# Reshaping a minibinder against a MarR family regulator

The target is a MarR family transcriptional regulator from Paenibacillus.

Target sequence: MPTLASRFQRSVTLLNRLFGSEIMERLSFQVTGTQMYMLHYIRESGKCRLTELAEKLDVKPSAVTVMIDRLQKAGFVARTNDTADRRVIFVELTADGNDILKKAQQMREEIIGSYLSNFDAEEARIATEVLERMVELAQQSQTK

Starting binder: SEAEDFMMSYVMYRVDKAERNGFDLSDFDDAEAAIILAILRYYARRGNPEAQRKLRLFLRYLRRRR

This is the structural model for those sequences.
């Protein structure tokens, strides 16, 4: 018999994957999953050097350059040269780059909300609060 | 961060579709394949069993492309 813990782990893992798949099904003609990953990473880094991005992703600069060119052509990132050293290239999100990440977040909330609506409001609230409490307990053990 | 873990599901969407269809040699160009490989390695090293399985399949696909 699978334990409650193993059933919980499996369910959380599967839900995350299924939600991500559903979001990408709707966005795939606008942006790829690897592009979404890179946009998220650039947003978290802020304005950053292309070489720094390649180092943190553990990928050759040539591959990052190709992908940045595609993101720039799609209007999601801007790149600029450093005025002091023209070999230094900075990248950052445009308004459209931030907007596609916001769109994905909004879609995620809508999809999750639609699944929650299949339950009584009290049932959905309790389930959500249990998950939030588990997050708090896990964060306490990390933060001290 | 936890956001990076959730982002893996977005990356896996097209890899999952390619896997179901048997991986076409034209599914990914070299630049995208390099990024996907790096992401799979990152999560596989951190114990993600889906990433570990996908990494093995993706490496086999890359060898076929040669």
């Amino acid at each position: 018999m699978p334990t409650l813990a193993s059933r919980f782990q499996r369910s959380v893992t599967l839900l995350n994957r299924l939600f991500g798949s559903e979001i990408m099904e709707r966005l795939s003609f606008q942006v790829t999953g690897t592009q979404m990953y890179m946009l998220h990473y650039i947003r978290e880094s802020g304005k950053c050097r292309l070489t720094e991005l390649a180092e943190k992703l553990d990928v050759k600069p040539s591959a990052v350059t190709v992908m940045i060119d595609r993101l720039q052509k799609a209007g999601f990132v801007a790149r600029t040269n450093d005025t002091a050293d023209r070999r230094v290239i900075f990248v950052e999100l445009t308004a459209d780059g931030n907007d596609i990440l916001k769109k994905a977040q909004q879609m995620r909330e809508e999809i999750i909300g639609s699944y929650l609506s299949n339950f009584d409001a009290e049932e959905a609230r309790i389930a959500t609060e249990v998950l939030e409490r588990m997050v708090e307990l896990a964060q306490q053990s990390q933060t001290k | 961060s936890e956001a990076e873990d959730f982002m893996m599901s977005y990356v896996m969407y097209r890899v999952d579709k390619a896997e179901r269809n048997g991986f076409d040699l034209s599914d990914f160009d070299d630049a995208e394949a390099a990024i996907i490989l790096a992401i799979l390695r990152y999560y596989a090293r951190r114990g993600n069993p889906e990433a570990q399985r996908k990494l093995r399949l993706f490496l086999r696909y890359l060898r076929r492309r040669r």

Every structure and binding effect described here comes from computation, and none has been measured.

## Along the binder's first two helices

What does V11->A do in the binder's first helix? It is predicted to diminish binding sharply. Valine packs against target Y37, whereas alanine makes no lasting contact, and binder F6, M7 and Y10 lose touch with target N16, H40 and M36, respectively. The branched side chain probably helps seat the whole helix.

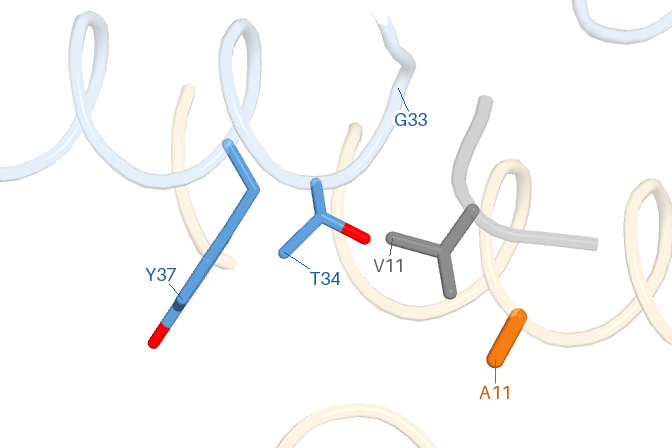
Binder V11->A beside target G33, T34 and Y37, with the old side chain gray, the new one orange and target residues blue. Only one of the repeated predictions is pictured each time, with dashes for its possible hydrogen bonds; the text follows the consensus of the predictions, so the two can differ.

How does E32->Y fare in helix 2? The model predicts a severely destabilized complex. Glutamate lies against target T34 and hydrogen-bonds to it, but tyrosine yields no reliable binding arrangement. A bulky ring may fit this polar spot poorly.

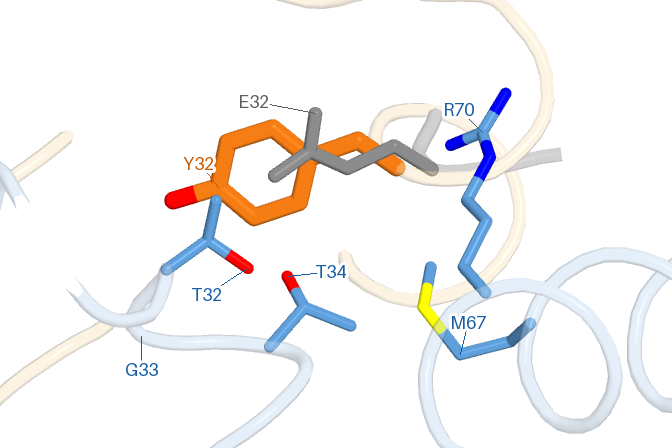
Binder E32->Y with target T32, G33, T34, M67 and R70.

What about E4->M, near the binder's N-terminus? Predicted binding drops steeply, and the binder can no longer be placed with confidence. Glutamate only grazes target Y37 and H40, so its contacts do not explain the size of the loss.

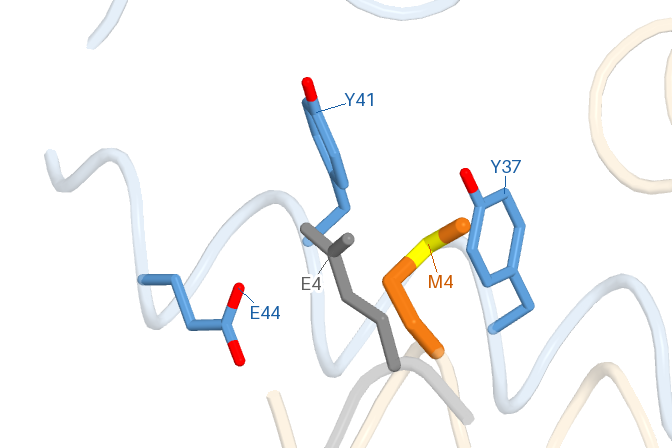
Binder E4->M near target Y37, Y41 and E44.

And if E4->K, F6->V and S9->D in helix 1 come together with A34->M in helix 2? The variant is predicted to destabilize the complex greatly, leaving its geometry uncertain. Binder F6 originally rests on target N16, I23 and R108, while the other changed positions make only glancing contact. Losing the ring or altering the charges could matter, but no change can be singled out.

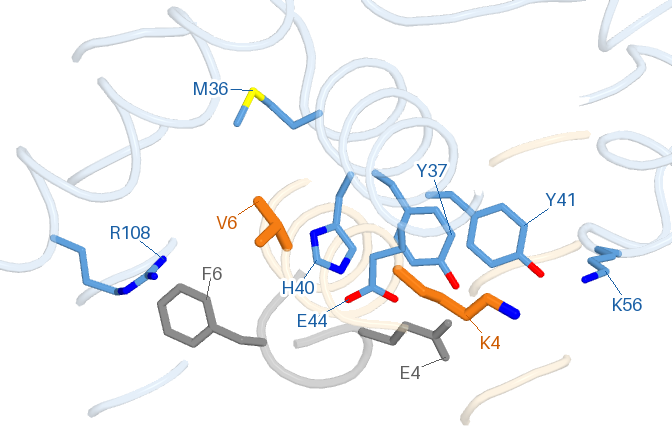
Binder F6->V and E4->K, overlaid on the earlier design's pose, with target M36, Y37, H40, Y41, E44, K56 and R108.

Does I36->L in helix 2 make a difference? Predicted binding is essentially unchanged, and the starting design remains the current lead. Both isomers just brush target T34, and a new contact between binder I35 and target M38 brings no clear benefit.

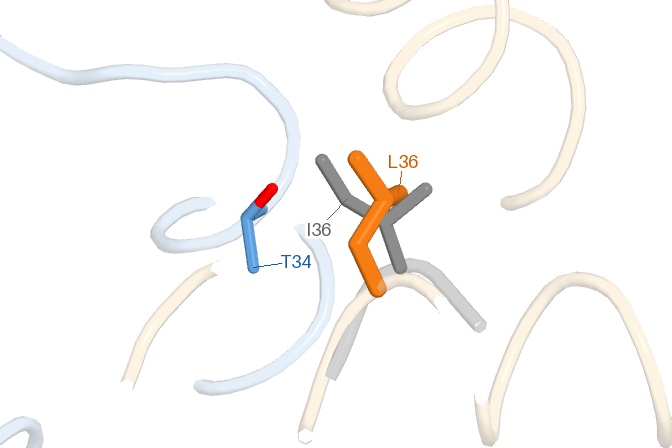
Binder I36->L next to target T34.

What follows from M12->I in helix 1? This change is predicted to boost binding, and the variant becomes the current lead. Methionine has no persistent partner, while isoleucine packs against target R17, whose long stem offers a nonpolar surface. Binder M7 also gains target Y41, and binder Y10 gains G33 and H40, although binder A31 loses M67. The compact side chain may settle the helix more snugly.

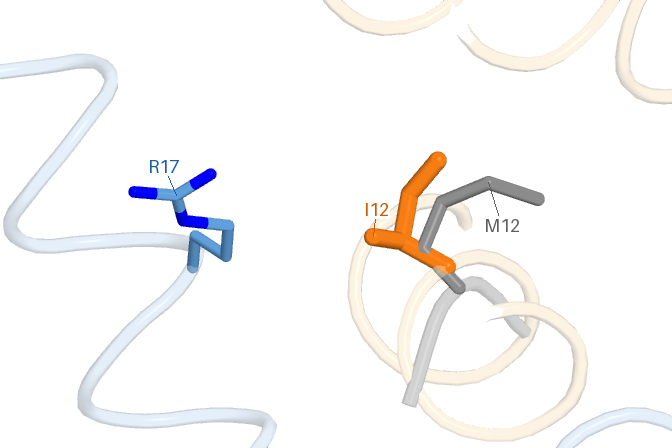
Binder M12->I beside target R17.

## Around target T34 and the neighboring surface

How does the complex respond to I35->K in helix 2? It is predicted to be strongly destabilized, with no dependable placement of the binder. Isoleucine nestles among target T34, M38 and V59. Lysine would bring a charge into this largely greasy patch, where shedding water is likely to be costly.

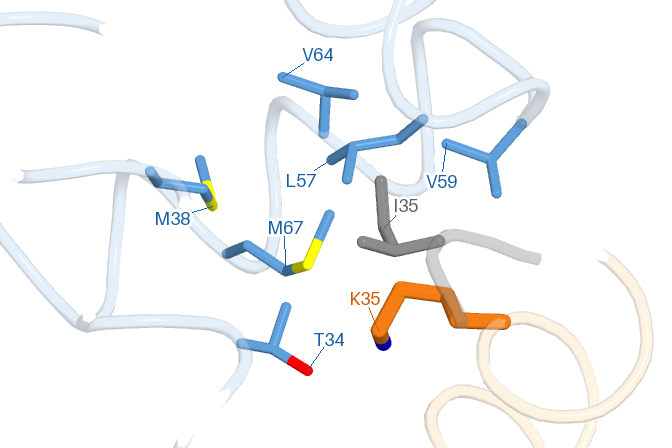
Binder I35->K among target T34, M38, L57, V59, V64 and M67.

What happens with R14->Q in helix 1? Predicted binding holds level, so the current lead stays. Arginine skims target residues 32 to 34, whereas glutamine hydrogen-bonds to the backbone of G33 and T34 and to the T34 side chain. Meanwhile, binder E32 switches its hydrogen bond from target T34 to T32, and binder M7 loses Y41. New bonds may be offset by those given up.

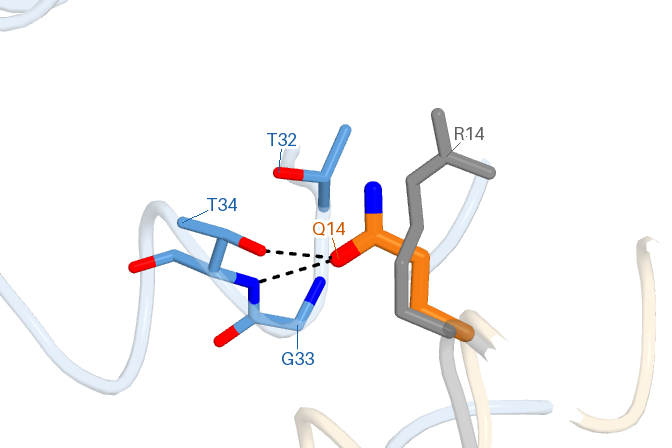
Binder R14->Q with target T32, G33 and T34.

What if R14->Q is joined by F6->I and M8->F in helix 1 and E50->D in helix 3? Together they are predicted to stabilize the complex, and all four enter the current lead. Binder Q14 again bonds to target G33 and T34. The others preserve existing contacts: binder I6 packs on target R108, F8 grazes Y37, and D50 keeps the salt bridge to R17. Since R14->Q alone is neutral, the gain seems to need at least one companion, though which is unclear.

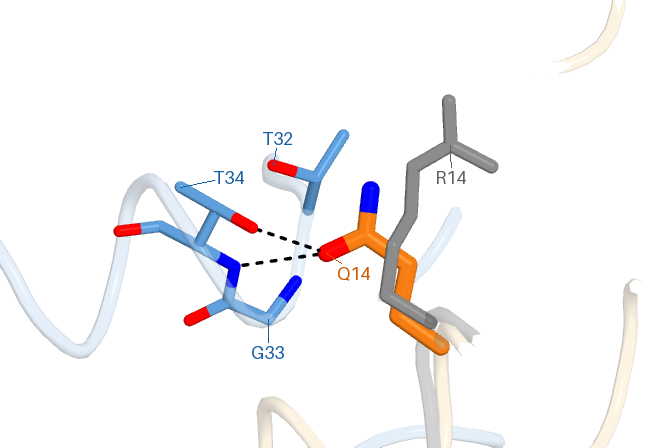
Binder R14->Q in the combined variant, facing target T32, G33 and T34.

Where do Y10->F and Q14->N in helix 1, with E32->Q and A34->V in helix 2, take the design? They are predicted to diminish binding, and none is kept. Binder F10 retains tyrosine's contacts and adds target A104, N14 preserves the hydrogen bonds, and V34 packs against target V59 and A63. Binder Q32, however, loses the bond to target T32 and the packing on T34. That may outweigh the added contacts, but it is not tested separately.

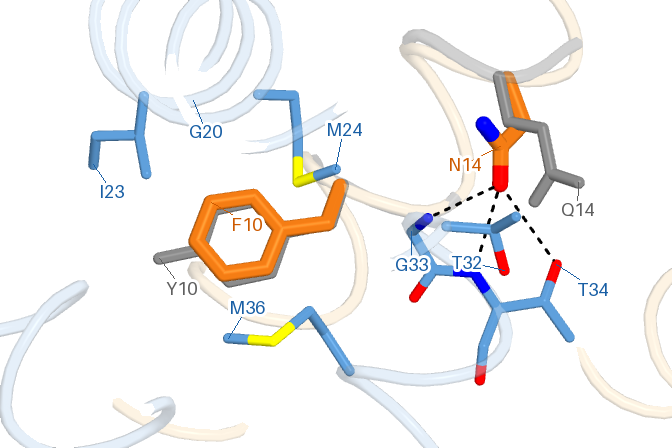
Binder Y10->F and Q14->N with target G20, I23, M24, T32, G33, T34 and M36.

## The target-facing side of helix 1

Does D5->Q shift anything? The complex is predicted to be about as stable as the current lead, which stays in place. Either residue makes a backbone hydrogen bond with target N16, suggesting that the charge matters little. Binder Y43 gains a hydrogen bond to target Y37 without evident benefit.

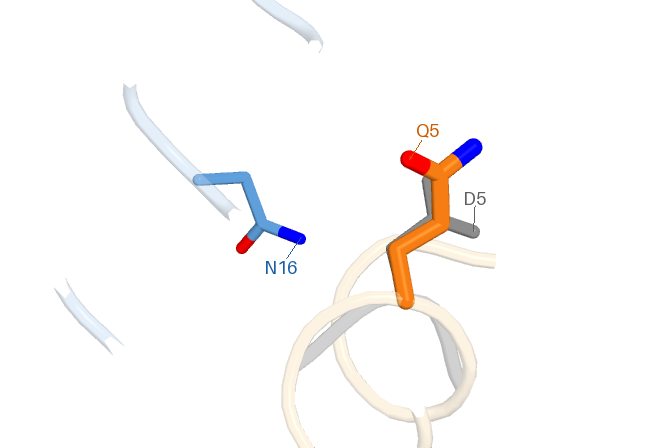
Binder D5->Q near target N16.

What does A3->M bring? It leaves predicted binding much as it is and is not adopted. Methionine packs against target H40, which alanine hardly reaches, but contact so near the helix end may be too loose to count.

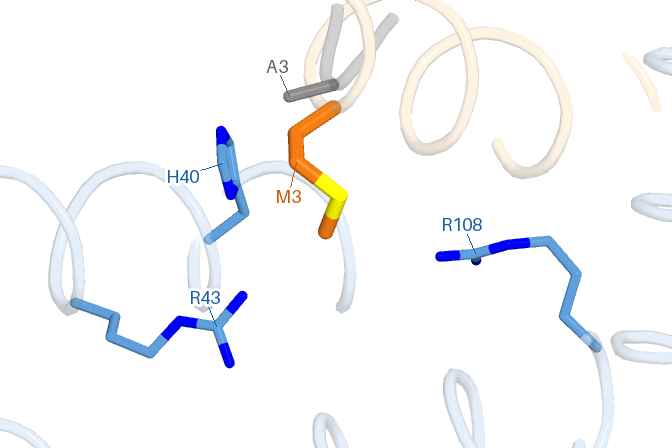
Binder A3->M with target H40, R43 and R108.

How does Y10->H compare? Histidine is predicted to destabilize the complex and is passed over. Tyrosine spans target G20, I23, M24, G33 and M36, while histidine keeps only G20 and M24. Binder D5 also loses its bond to target N16. A smaller, more polar ring probably covers this hydrophobic surface less well.

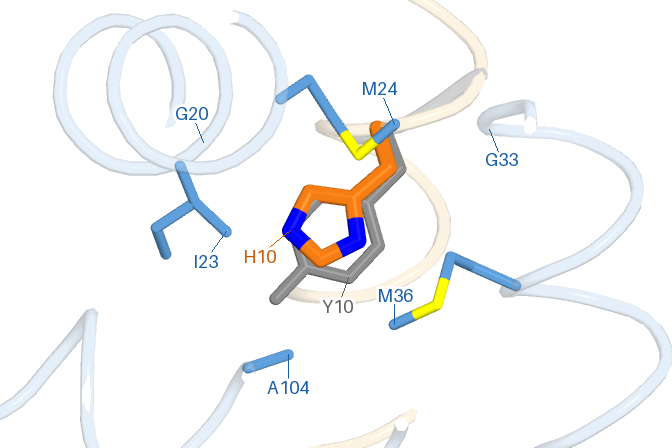
Binder Y10->H among target G20, I23, M24, G33, M36 and A104.

What comes of combining F8->M, Y13->H and D16->G in helix 1 with I39->V in helix 2? The set is predicted to diminish binding, so the current lead stands. Binder H13 keeps tyrosine's contacts with target S21, M24 and E25 and adds a hydrogen bond to S21. Binder M8 remains peripheral, and V39 still meets target Y37. Glycine forfeits binder D16's salt bridge to target R17 and may loosen the helix, a plausible cause that this combination cannot isolate.

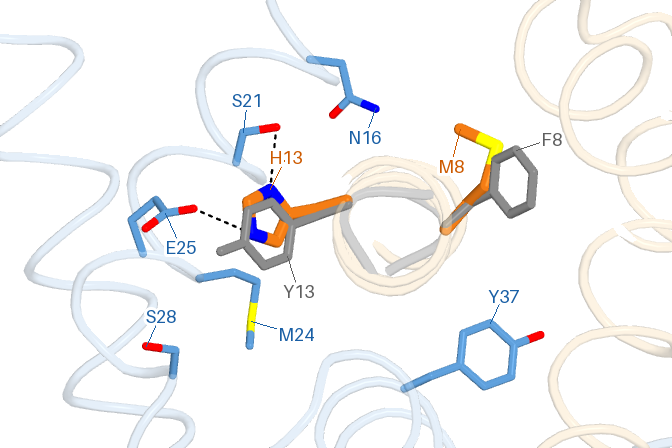
Binder Y13->H and F8->M with target N16, S21, M24, E25, S28 and Y37.

## Contacts at target R17 and Y37

What is the effect of D50->W in helix 3? Predicted stability hardly moves, and aspartate is retained. Tryptophan gives up the salt bridge to target R17 but packs against both R17 and T13. Its broad ring may compensate for the lost charge pairing.

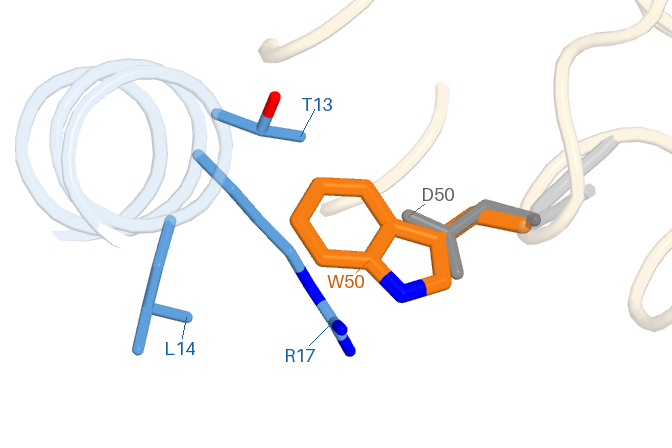
Binder D50->W beside target T13, L14 and R17.

And I39->L in helix 2? The prediction is for similar binding, leaving the current lead as it is. Both side chains lean on target Y37, which seems to accept either shape. Binder M7 gains target L101 and binder Y43 bonds to Y37, to no clear advantage.

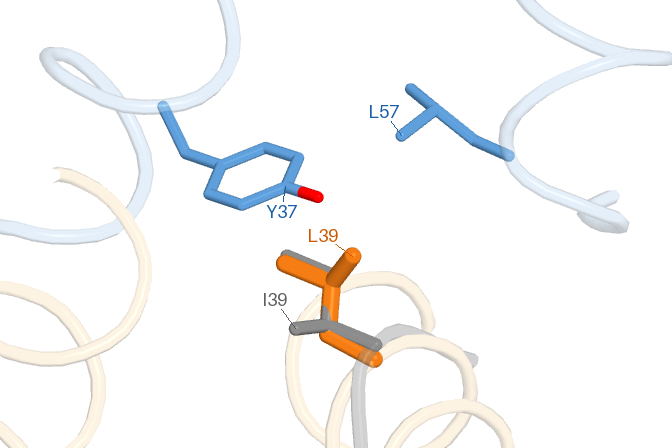
Binder I39->L with target Y37 and L57.

What does Y43->H do further along helix 2? It is predicted to stabilize the complex, giving a new current lead. Histidine keeps the packing against target Y37 and adds a hydrogen bond to it. Binder E4 also bonds to target Y41, and binder M7 reaches L101. The smaller ring may fit better, since Y43 makes a bond to Y37 in other variants without a gain.

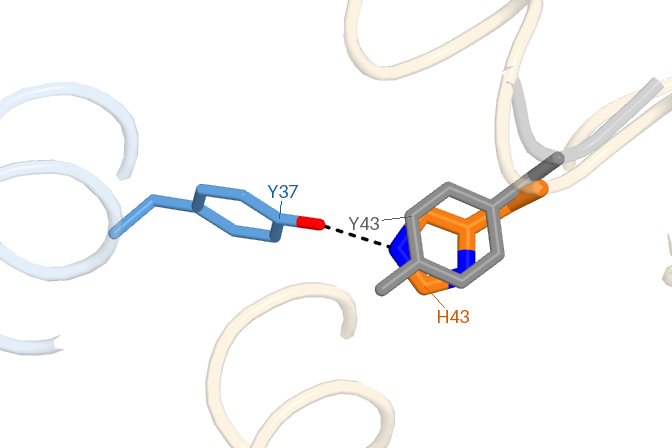
Binder Y43->H beside target Y37.

How does M7->A play out in helix 1? Binding is predicted to stay about the same, and methionine is kept. Alanine still touches target Y37 and H40 but loses M36 and L101, and binder E4's bond to target Y41 disappears. Those extra contacts appear dispensable.

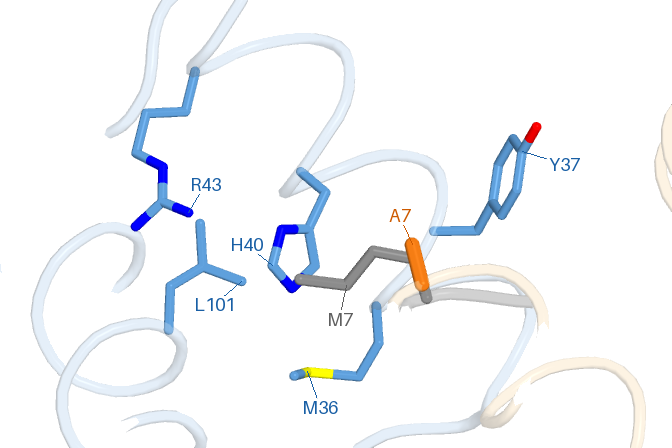
Binder M7->A with target M36, Y37, H40, R43 and L101.

## What this target asks of a binder

The best design overall is the Y43->H variant, which also carries F6->I, M8->F, M12->I, R14->Q and E50->D. It is predicted to bind far better than the starting design, with a confidently modelled interface.

Final binder: SEAEDIMFSYVIYQVDKAERNGFDLSDFDDAEAAIILAILRYHARRGNPDAQRKLRLFLRYLRRRR

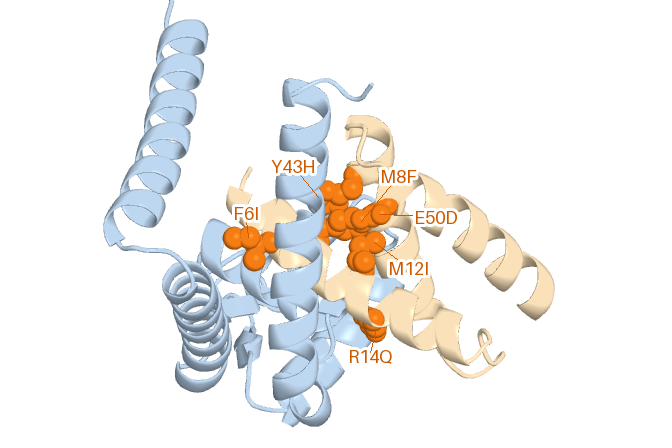
The final complex, with the target pale blue, the binder pale orange and side chains that differ from the start as orange spheres.

The predictions favor a nonpolar core: binder V11 against target Y37, a large aromatic at binder position 10 over target I23, M24 and M36, and binder I35 against target M38 and V59. They also favor binder I12 beside target R17 and binder H43 beside target Y37.

At the polar contacts, they support keeping glutamate at binder positions 4 and 32. Binder Q14 suits target G33 and T34, though it brings no predicted gain alone. Binder positions 3, 5, 7, 36, 39 and 50 each tolerate the single change tried.

The changes to avoid, by these predictions, are shrinking binder V11, putting a charge at 35, and placing histidine at 10, tyrosine at 32 or methionine at 4.